The target is a winged helix-turn-helix transcriptional regulator from Myxococcia: MSQKLITAPPSNDQILQMATRLRVLGEPLRLRLVHQLLQGEFNVTALSVQLGTTQPNISKHLKVLQQNGIVTRRTHKSSAFYGIADRSVVTLCDTVRTGLGISA

The starting binder is a nanobody: EVQLLESGGGLVQPGGSLRLSCAASGRISSNGFWAWFRQAPGKERELVSEIRSSGRTKYADSVKGRFTISRDNSKNTLYLQMNSLKPEDTAVYYCNALLLVEGPWREYWGQGTLVTVSS

Here is the predicted structure of the unmutated complex.
């Protein structure tokens, strides 16, 4: 039995997309936001309390995450709630945690 | 413990149709990603289609317009309707769930069901 996993190198555009994803997640507050959203969906008010920062600061970082397809926003009774939009983020966070020896 | 069991695979001629089912048992969270992956011999496993709890769907370019993913929440069953099948669709198809069950996200895989498209 032969398993041939021949992967072509990413194109320049693909490298840029990968680098952008890593850069967006590499900011500590945005990583904390993602970690909190791994637990459920929350509005800006809840996230600001949970993370100990201002609502404008939370909104700024959520916008970056949303523009990069990492979180999604839905409206419920005039409130905006955020949740994880992309499964690759869930698996990436798990992979990093496991590689660093951080238990779940 | 969540368990996934696929069914509906088989041999079909080009142009034909199949409907795959994946029954899920155990505690199912309201927040999750459900998906079909496939793996042809000698190839990497690839995402075929995904459906979120919200109903949002996503498809690989190679199957858009031919395959339809759906979920019946009352039966905890994921479906993949495959129409206009081509020999290139021949693969083992795997049911996948990424769920928030007990805090951390957990990924679950079925054992797979073989789809062969051949004359």
């Amino acid at each position: 039995m032969s398993q041939k996993l021949i992967t072509a190198p990413p194109s320049n555009d693909q490298i840029l997309q990968m680098a952008t994803r890593l850069r967006v997640l590499g900011e500590p507050l945005r990583l904390r936001l993602v970690h909190q959203l791994l637990q459920g969906e929350f509005n800006v008010t809840a996230l600001s309390v949970q993370l100990g920062t201002t609502q404008p600061n939370i909104s700024k970082h959520l916008k970056v995450l949303q523009q990069n397809g990492i979180v999604t926003r839905r409206t419920h009774k005039s409130s905006a709630f955020y949740g994880i939009a992309d499964r690759s983020v869930v698996t990436l966070c798990d992979t990093v945690r496991t590689g660093l020896g951080i238990s779940a | 413990e969540v368990q996934l069991l696929e069914s509906g695979g088989g041999l079909v001629q080009p142009g034909g149709s199949l409907r795959l089912s994946c029954a899920a048992s155990g505690r199912i969270s309201s927040n999750g990603f459900w998906a079909w992956f496939r793996q042809a011999p000698g190839k990497e496993r690839e995402l075929v289609s995904e459906i979120r709890s919200s109903g949002r769907t996503k498809y690989a370019d190679s199957v858009k317009g031919r395959f339809t993913i759906s979920r019946d929440n009352s039966k905890n069953t994921l479906y993949l309707q495959m129409n206009s099948l081509k020999p290139e669709d021949t693969a083992v198809y795997y049911c996948n769930a990424l769920l928030l069950v007990e805090g951390p996200w957990r990924e679950y895989w079925g054992q797979g069901t073989l789809v062969t498209v051949s004359s």

The site centres on target residues Ile84 to Arg87, against which binder Phe33 rests. Binder Glu50, Asn96, Leu98 and Glu107 surround target Arg87, while CDR3 also reaches target Leu38, Gln39 and Val90. Numbering is sequential along each chain and follows no antibody scheme. Every structure and outcome here is a computed prediction, not a laboratory measurement. Each candidate is made from, and compared with, the best design so far, called the template.

## Candidate 1

Together, arginine 52 to glutamine and proline 104 to lysine are predicted to favor binding. In CDR2, position 52 stays against target Ala85, and its hydrogen bond moves from the backbone of target Ile84 to that of Ala85. In CDR3, Lys104 mostly gives up proline's contact with target Ala104. Neither change can be credited alone, and both enter the template.

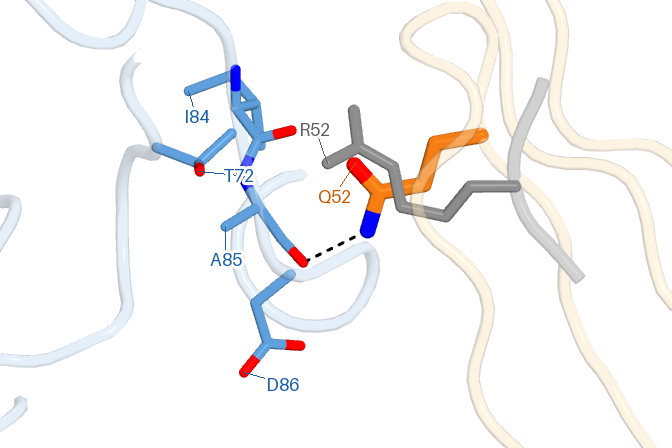
Arginine 52 to glutamine, with the old side chain gray, the new one orange, and target Thr72, Ile84, Ala85 and Asp86 blue. Only one of the repeated predictions is pictured each time, with dashes for its possible hydrogen bonds; the discussion ignores those that don't recur across predictions.

## Candidate 2

I'd call serine 54 to histidine with leucine 98 to tryptophan a heavy loser for predicted binding. Ser54 in CDR2 only grazes target Arg74, whereas Leu98 in CDR3 sits against target Arg87 and Val90. Tryptophan may crowd that spot, but the candidate has no reliable pose to inspect.

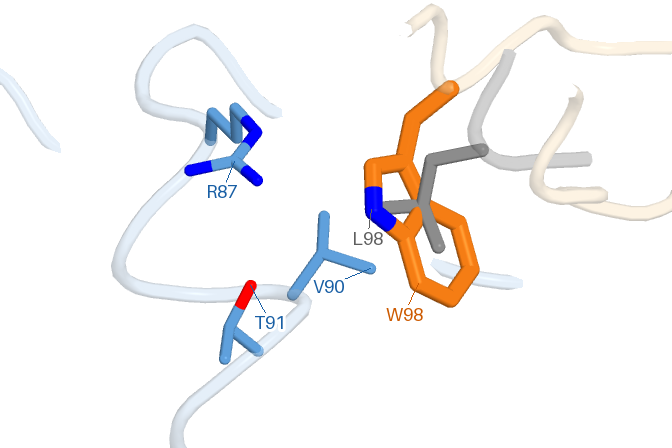
Leucine 98 to tryptophan, beside target Arg87, Val90 and Thr91.

## Candidate 3

For predicted binding, serine 54 to glutamate with leucine 98 to valine is strongly detrimental. Again the binder cannot be placed with confidence. The shorter valine might fail to reach target Arg87 and Val90, though the new charge at 54 could also be responsible.

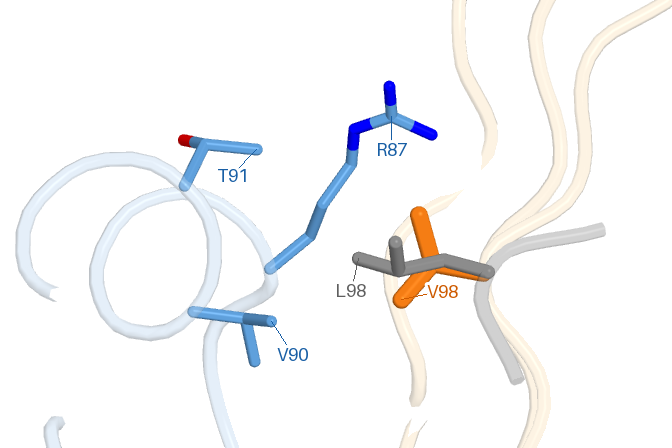
Leucine 98 to valine, beside target Arg87, Val90 and Thr91.

## Candidate 4

The tryptophan 105 to methionine variant is expected to bind less avidly than the template. This CDR3 tryptophan covers target Leu38 and Val90, and with methionine the pose becomes uncertain. A flexible chain probably covers that hydrophobic patch less well than a broad ring.

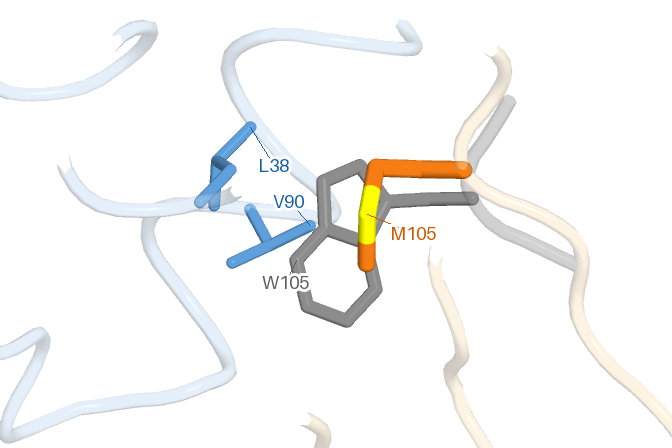
Tryptophan 105 to methionine, with target Leu38 and Val90.

## Candidate 5

Taken together, alanine 35 to glycine and serine 53 to tryptophan are predicted to favor binding. In CDR2, Ser53 has no steady partner, but Trp53 lies across target Glu41, Thr72, Arg74, Tyr82 and Gly83 and hydrogen-bonds to the Ile84 backbone. In CDR1, position 35 loses a faint contact with target Arg87. Binder Phe37 now meets that arginine, and binder Arg56 meets target Thr72. Covering the target's strands plausibly explains the gain, although the glycine may contribute. Both changes are kept.

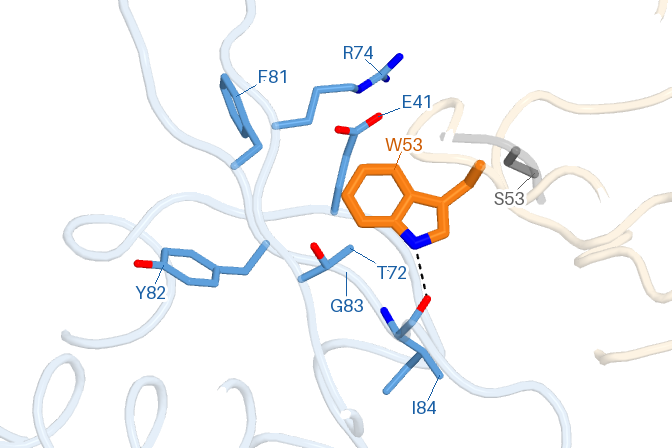
Serine 53 to tryptophan, with target Glu41, Thr72, Arg74 and Phe81 through Ile84.

## Candidate 6

I'd rate phenylalanine 33 to leucine with glycine 103 to alanine a large predicted loss. Phe33 in CDR1 spans target Ile84 through Arg87, while Gly103 in CDR3 just brushes target Gln39. No dependable pose emerges. Losing the central ring seems the likelier cause, but this pair cannot establish that.

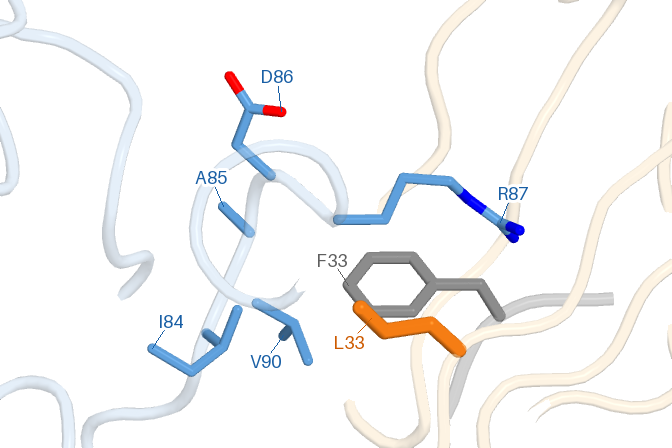
Phenylalanine 33 to leucine, with target Ile84 through Arg87 and Val90.

## Candidate 7

For modelled binding, phenylalanine 33 to leucine with serine 54 to isoleucine is severely detrimental. In the template, Ser54 now rests against target Arg74, so both changes alter contacting residues. The new contacts are unresolved, though the leucine shared with the previous candidate draws suspicion.

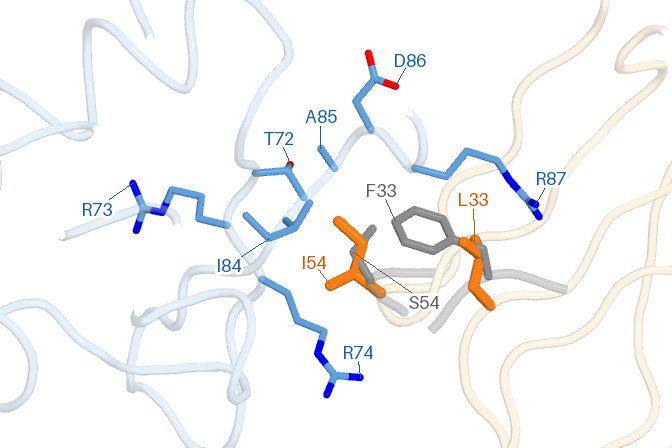
Phenylalanine 33 to leucine and serine 54 to isoleucine, laid onto the template's pose, with target Thr72 through Arg74 and Ile84 through Arg87.

## Candidate 8

The leucine 100 to aspartate variant is predicted to bind less avidly than the template. This CDR3 leucine leans on target Gln39, which aspartate hardly reaches. The pose shifts: binder Trp105 loses its hydrogen bond to the target Leu38 backbone, and binder Phe33 leaves target Asp86. Binder Gln52 gains a bond to the target Ile84 backbone, but binder Arg56 comes up against the like-charged target Arg74. A charge at 100 may unsettle this edge of the interface.

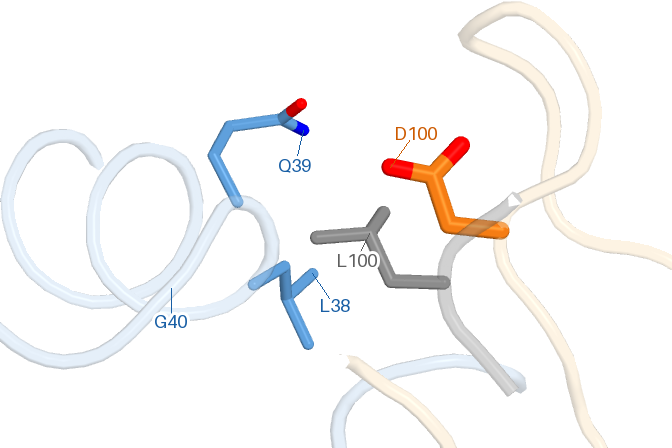
Leucine 100 to aspartate, with target Leu38, Gln39 and Gly40.

## Candidate 9

As a pair, tryptophan 53 to serine and leucine 100 to lysine are predicted to disfavor binding. Ser53 keeps none of tryptophan's contacts with the target's strands. Lys100 hydrogen-bonds to target Gln39, but the pose moves and binder Trp105 again loses its backbone partner. The new bond apparently cannot repay those losses.

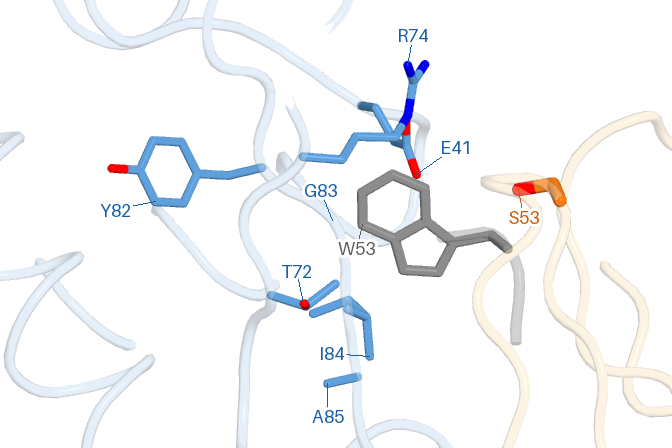
Tryptophan 53 to serine, with target Glu41, Thr72, Arg74 and Tyr82 through Ala85.

## Candidate 10

I'd call serine 30 to lysine with leucine 100 to lysine a loser for computed binding. Position 30 in CDR1 has no steady target contact either way, and Lys100 only skims target Gln39. The pose shifts, and binder Phe33 and Trp105 lose the same contacts as with Asp100. This suggests that either charge is unwelcome at 100, although Lys30 cannot be cleared.

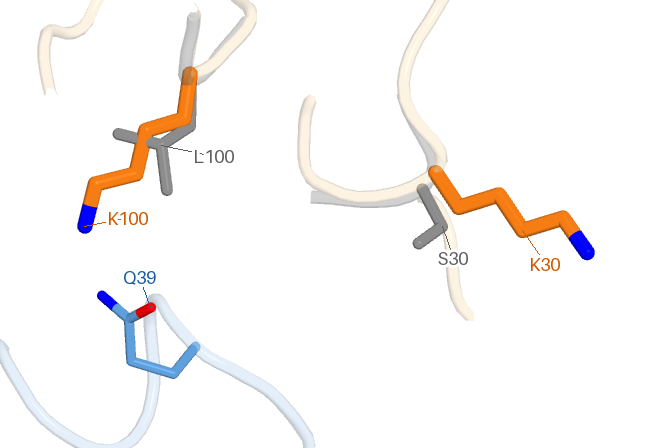
Leucine 100 to lysine and serine 30 to lysine, with target Gln39 and the old binder laid onto the new pose.

## Candidate 11

For predicted binding, phenylalanine 33 to tryptophan with leucine 98 to valine is highly detrimental. Both original residues press against target Arg87. Enlarging one and shortening the other may spoil the fit around it, but there is no trustworthy pose to confirm this.

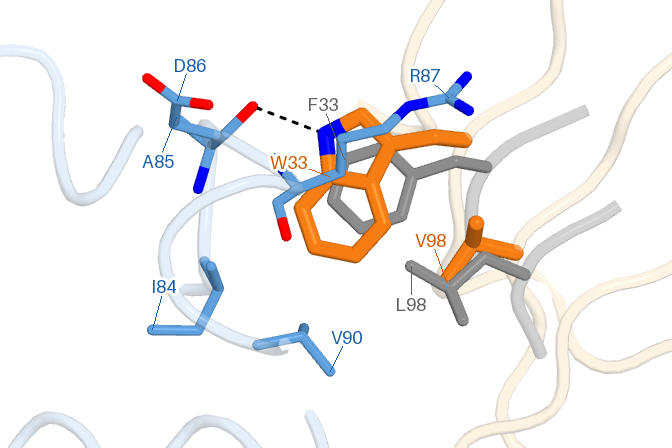
Phenylalanine 33 to tryptophan and leucine 98 to valine, with target Ile84 through Arg87 and Val90.

## Candidate 12

The variant with glutamine 52 to tyrosine and arginine 56 to lysine is expected to bind less avidly than the template. Tyr52 still touches target Ala85 but drops the hydrogen bond to its backbone. Also in CDR2, position 56 trades packing against target Thr72 for a hydrogen bond. The lost bond may matter more than the new one.

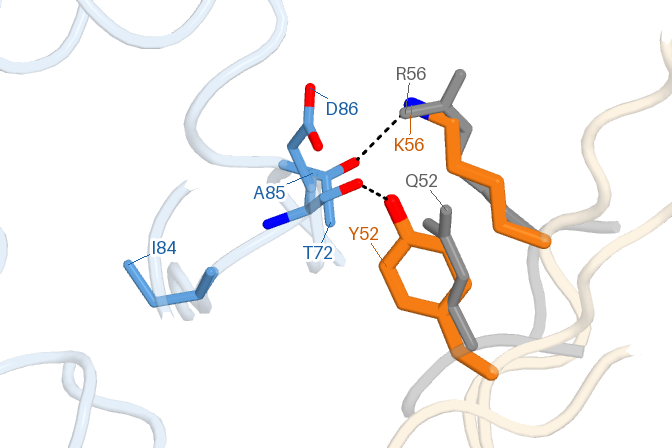
Glutamine 52 to tyrosine and arginine 56 to lysine, with target Thr72 and Ile84 through Asp86.

## Candidate 13

Taken on its own, asparagine 31 to tyrosine is predicted to favor binding greatly. Asn31 in CDR1 scarcely reaches target Gly40 and Glu41. Tyrosine settles against both and against target Gly83, and hydrogen-bonds to the backbones of target Leu37 and Ile84. The backbone of binder Trp53 also gains a bond to target Arg74. The glycines probably leave room for a flat ring, which the hydroxyl then anchors. Tyr31 joins the template.

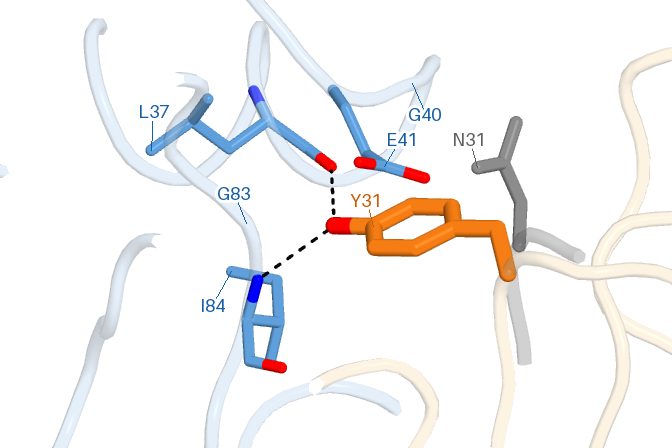
Asparagine 31 to tyrosine, with target Leu37, Gly40, Glu41, Gly83 and Ile84.

## Candidate 14

I'd rate tyrosine 31 to glutamate with glutamate 107 to glutamine a major predicted loss. Glu31 holds no steady contact, perhaps being repelled by target Glu41, and binder Trp53 loses target Tyr82 and its bond to Ile84. Position 107 in CDR3 only grazes target Arg87 before and after, so the contacts point toward position 31.

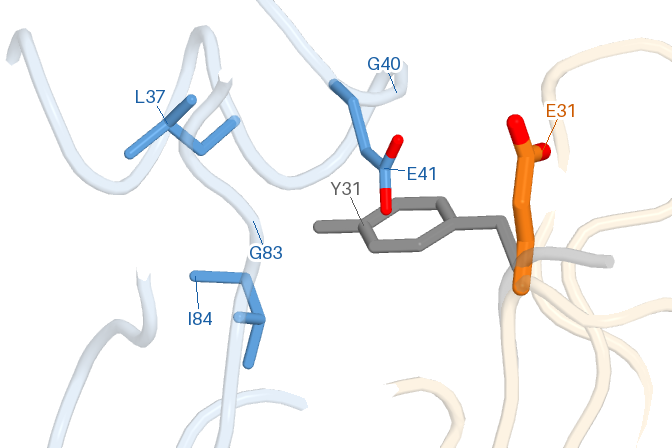
Tyrosine 31 to glutamate, with target Leu37, Gly40, Glu41, Gly83 and Ile84.

## Candidate 15

For modelled binding, phenylalanine 33 to leucine alone is strongly detrimental. Leucine keeps target Ala85 and Arg87 but loses Ile84 and Asp86, and the backbone of binder Trp53 loses its bond to target Arg74. Hydrophobicity alone seems insufficient without the ring's breadth. This change could also account for candidates 6 and 7.

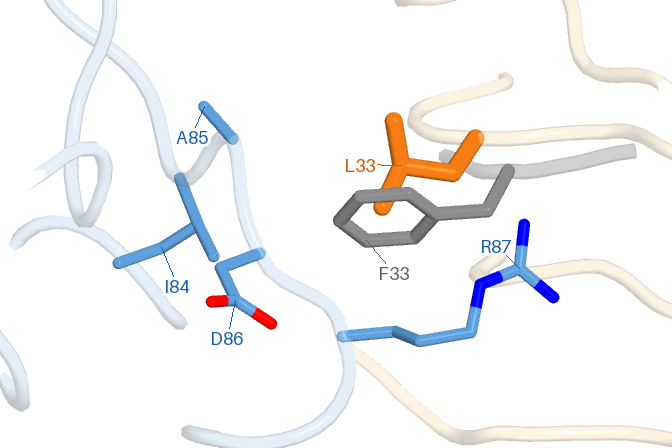
Phenylalanine 33 to leucine, with target Ile84, Ala85, Asp86 and Arg87.

## Candidate 16

The variant with arginine 56 to asparagine and leucine 100 to serine is expected to bind about as well as the template, which stays unchanged. Asn56 keeps only a trace of contact with target Thr72, and Ser100 leaves target Gln39 to brush Leu38. Leucine's packing thus looks dispensable, supporting charge as the earlier problem at 100.

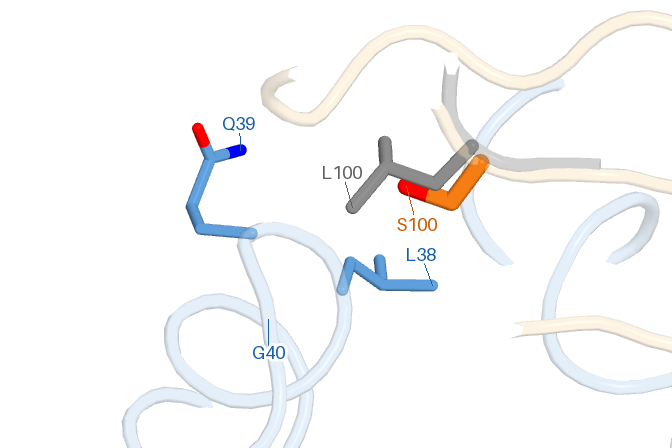
Leucine 100 to serine, with target Leu38, Gln39 and Gly40.

## Candidate 17

Together, serine 54 to threonine and tryptophan 105 to phenylalanine are predicted to be binding-neutral, and neither is kept. Position 54 remains marginal, near target Thr72. Phe105 lacks the hydrogen bond to the target Leu38 backbone yet still covers Leu38 and Val90, suggesting that the ring matters most. Binder Phe33 and Trp53 lose target Ile84 and Tyr82 respectively, and binder Gln52 loses its bond to target Ala85. The contacts do not explain why these losses cost so little.

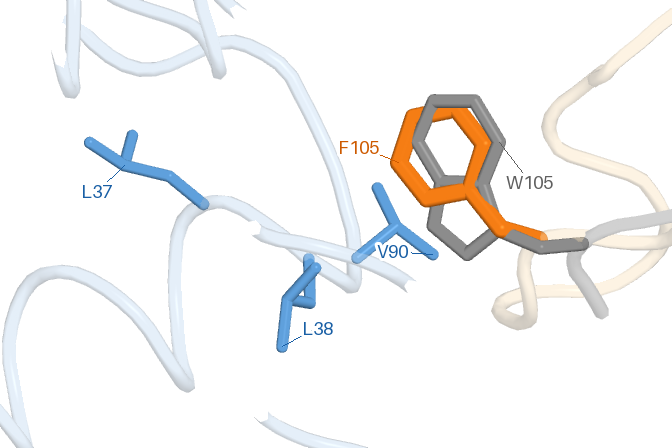
Tryptophan 105 to phenylalanine, with target Leu37, Leu38 and Val90.

## The final template

The best design is candidate 13, which has a confidently modelled interface and is predicted to bind far better than the start. It carries Tyr31, Gly35, Gln52, Trp53 and Lys104: EVQLLESGGGLVQPGGSLRLSCAASGRISSYGFWGWFRQAPGKERELVSEIQWSGRTKYADSVKGRFTISRDNSKNTLYLQMNSLKPEDTAVYYCNALLLVEGKWREYWGQGTLVTVSS

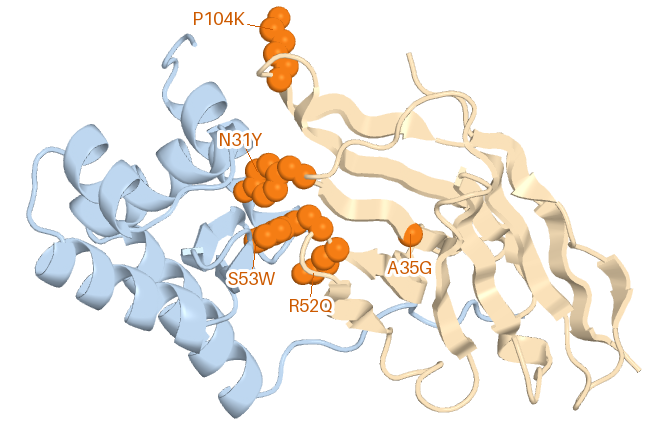
The whole final complex, with the target pale blue, the binder pale orange and side chains that differ from the start as orange spheres.

The predictions favor aromatic side chains laid along the target's exposed backbone. The firmest evidence is for binder Tyr31, over target Gly40 and Gly83, and binder Phe33, across target Ile84 through Arg87. They also favor tryptophan at binder position 53 against the strands, though it is never changed alone, and an aromatic ring at 105 over target Leu38 and Val90. Binder Gln52 supplies a further hydrogen bond to the target backbone. Target Arg87 is held by binder Phe37, Glu50, Asn96 and Leu98 through packing, a salt bridge and a hydrogen bond, although the first three residues are untested.

Binder positions 56 and 100 appear to tolerate small, neutral polar residues. The predictions argue against leucine at 33, methionine at 105 and a charge at 100. With less certainty, because they come only in pairs, they also disfavor glutamate at 31, tyrosine at 52, and valine or tryptophan at 98.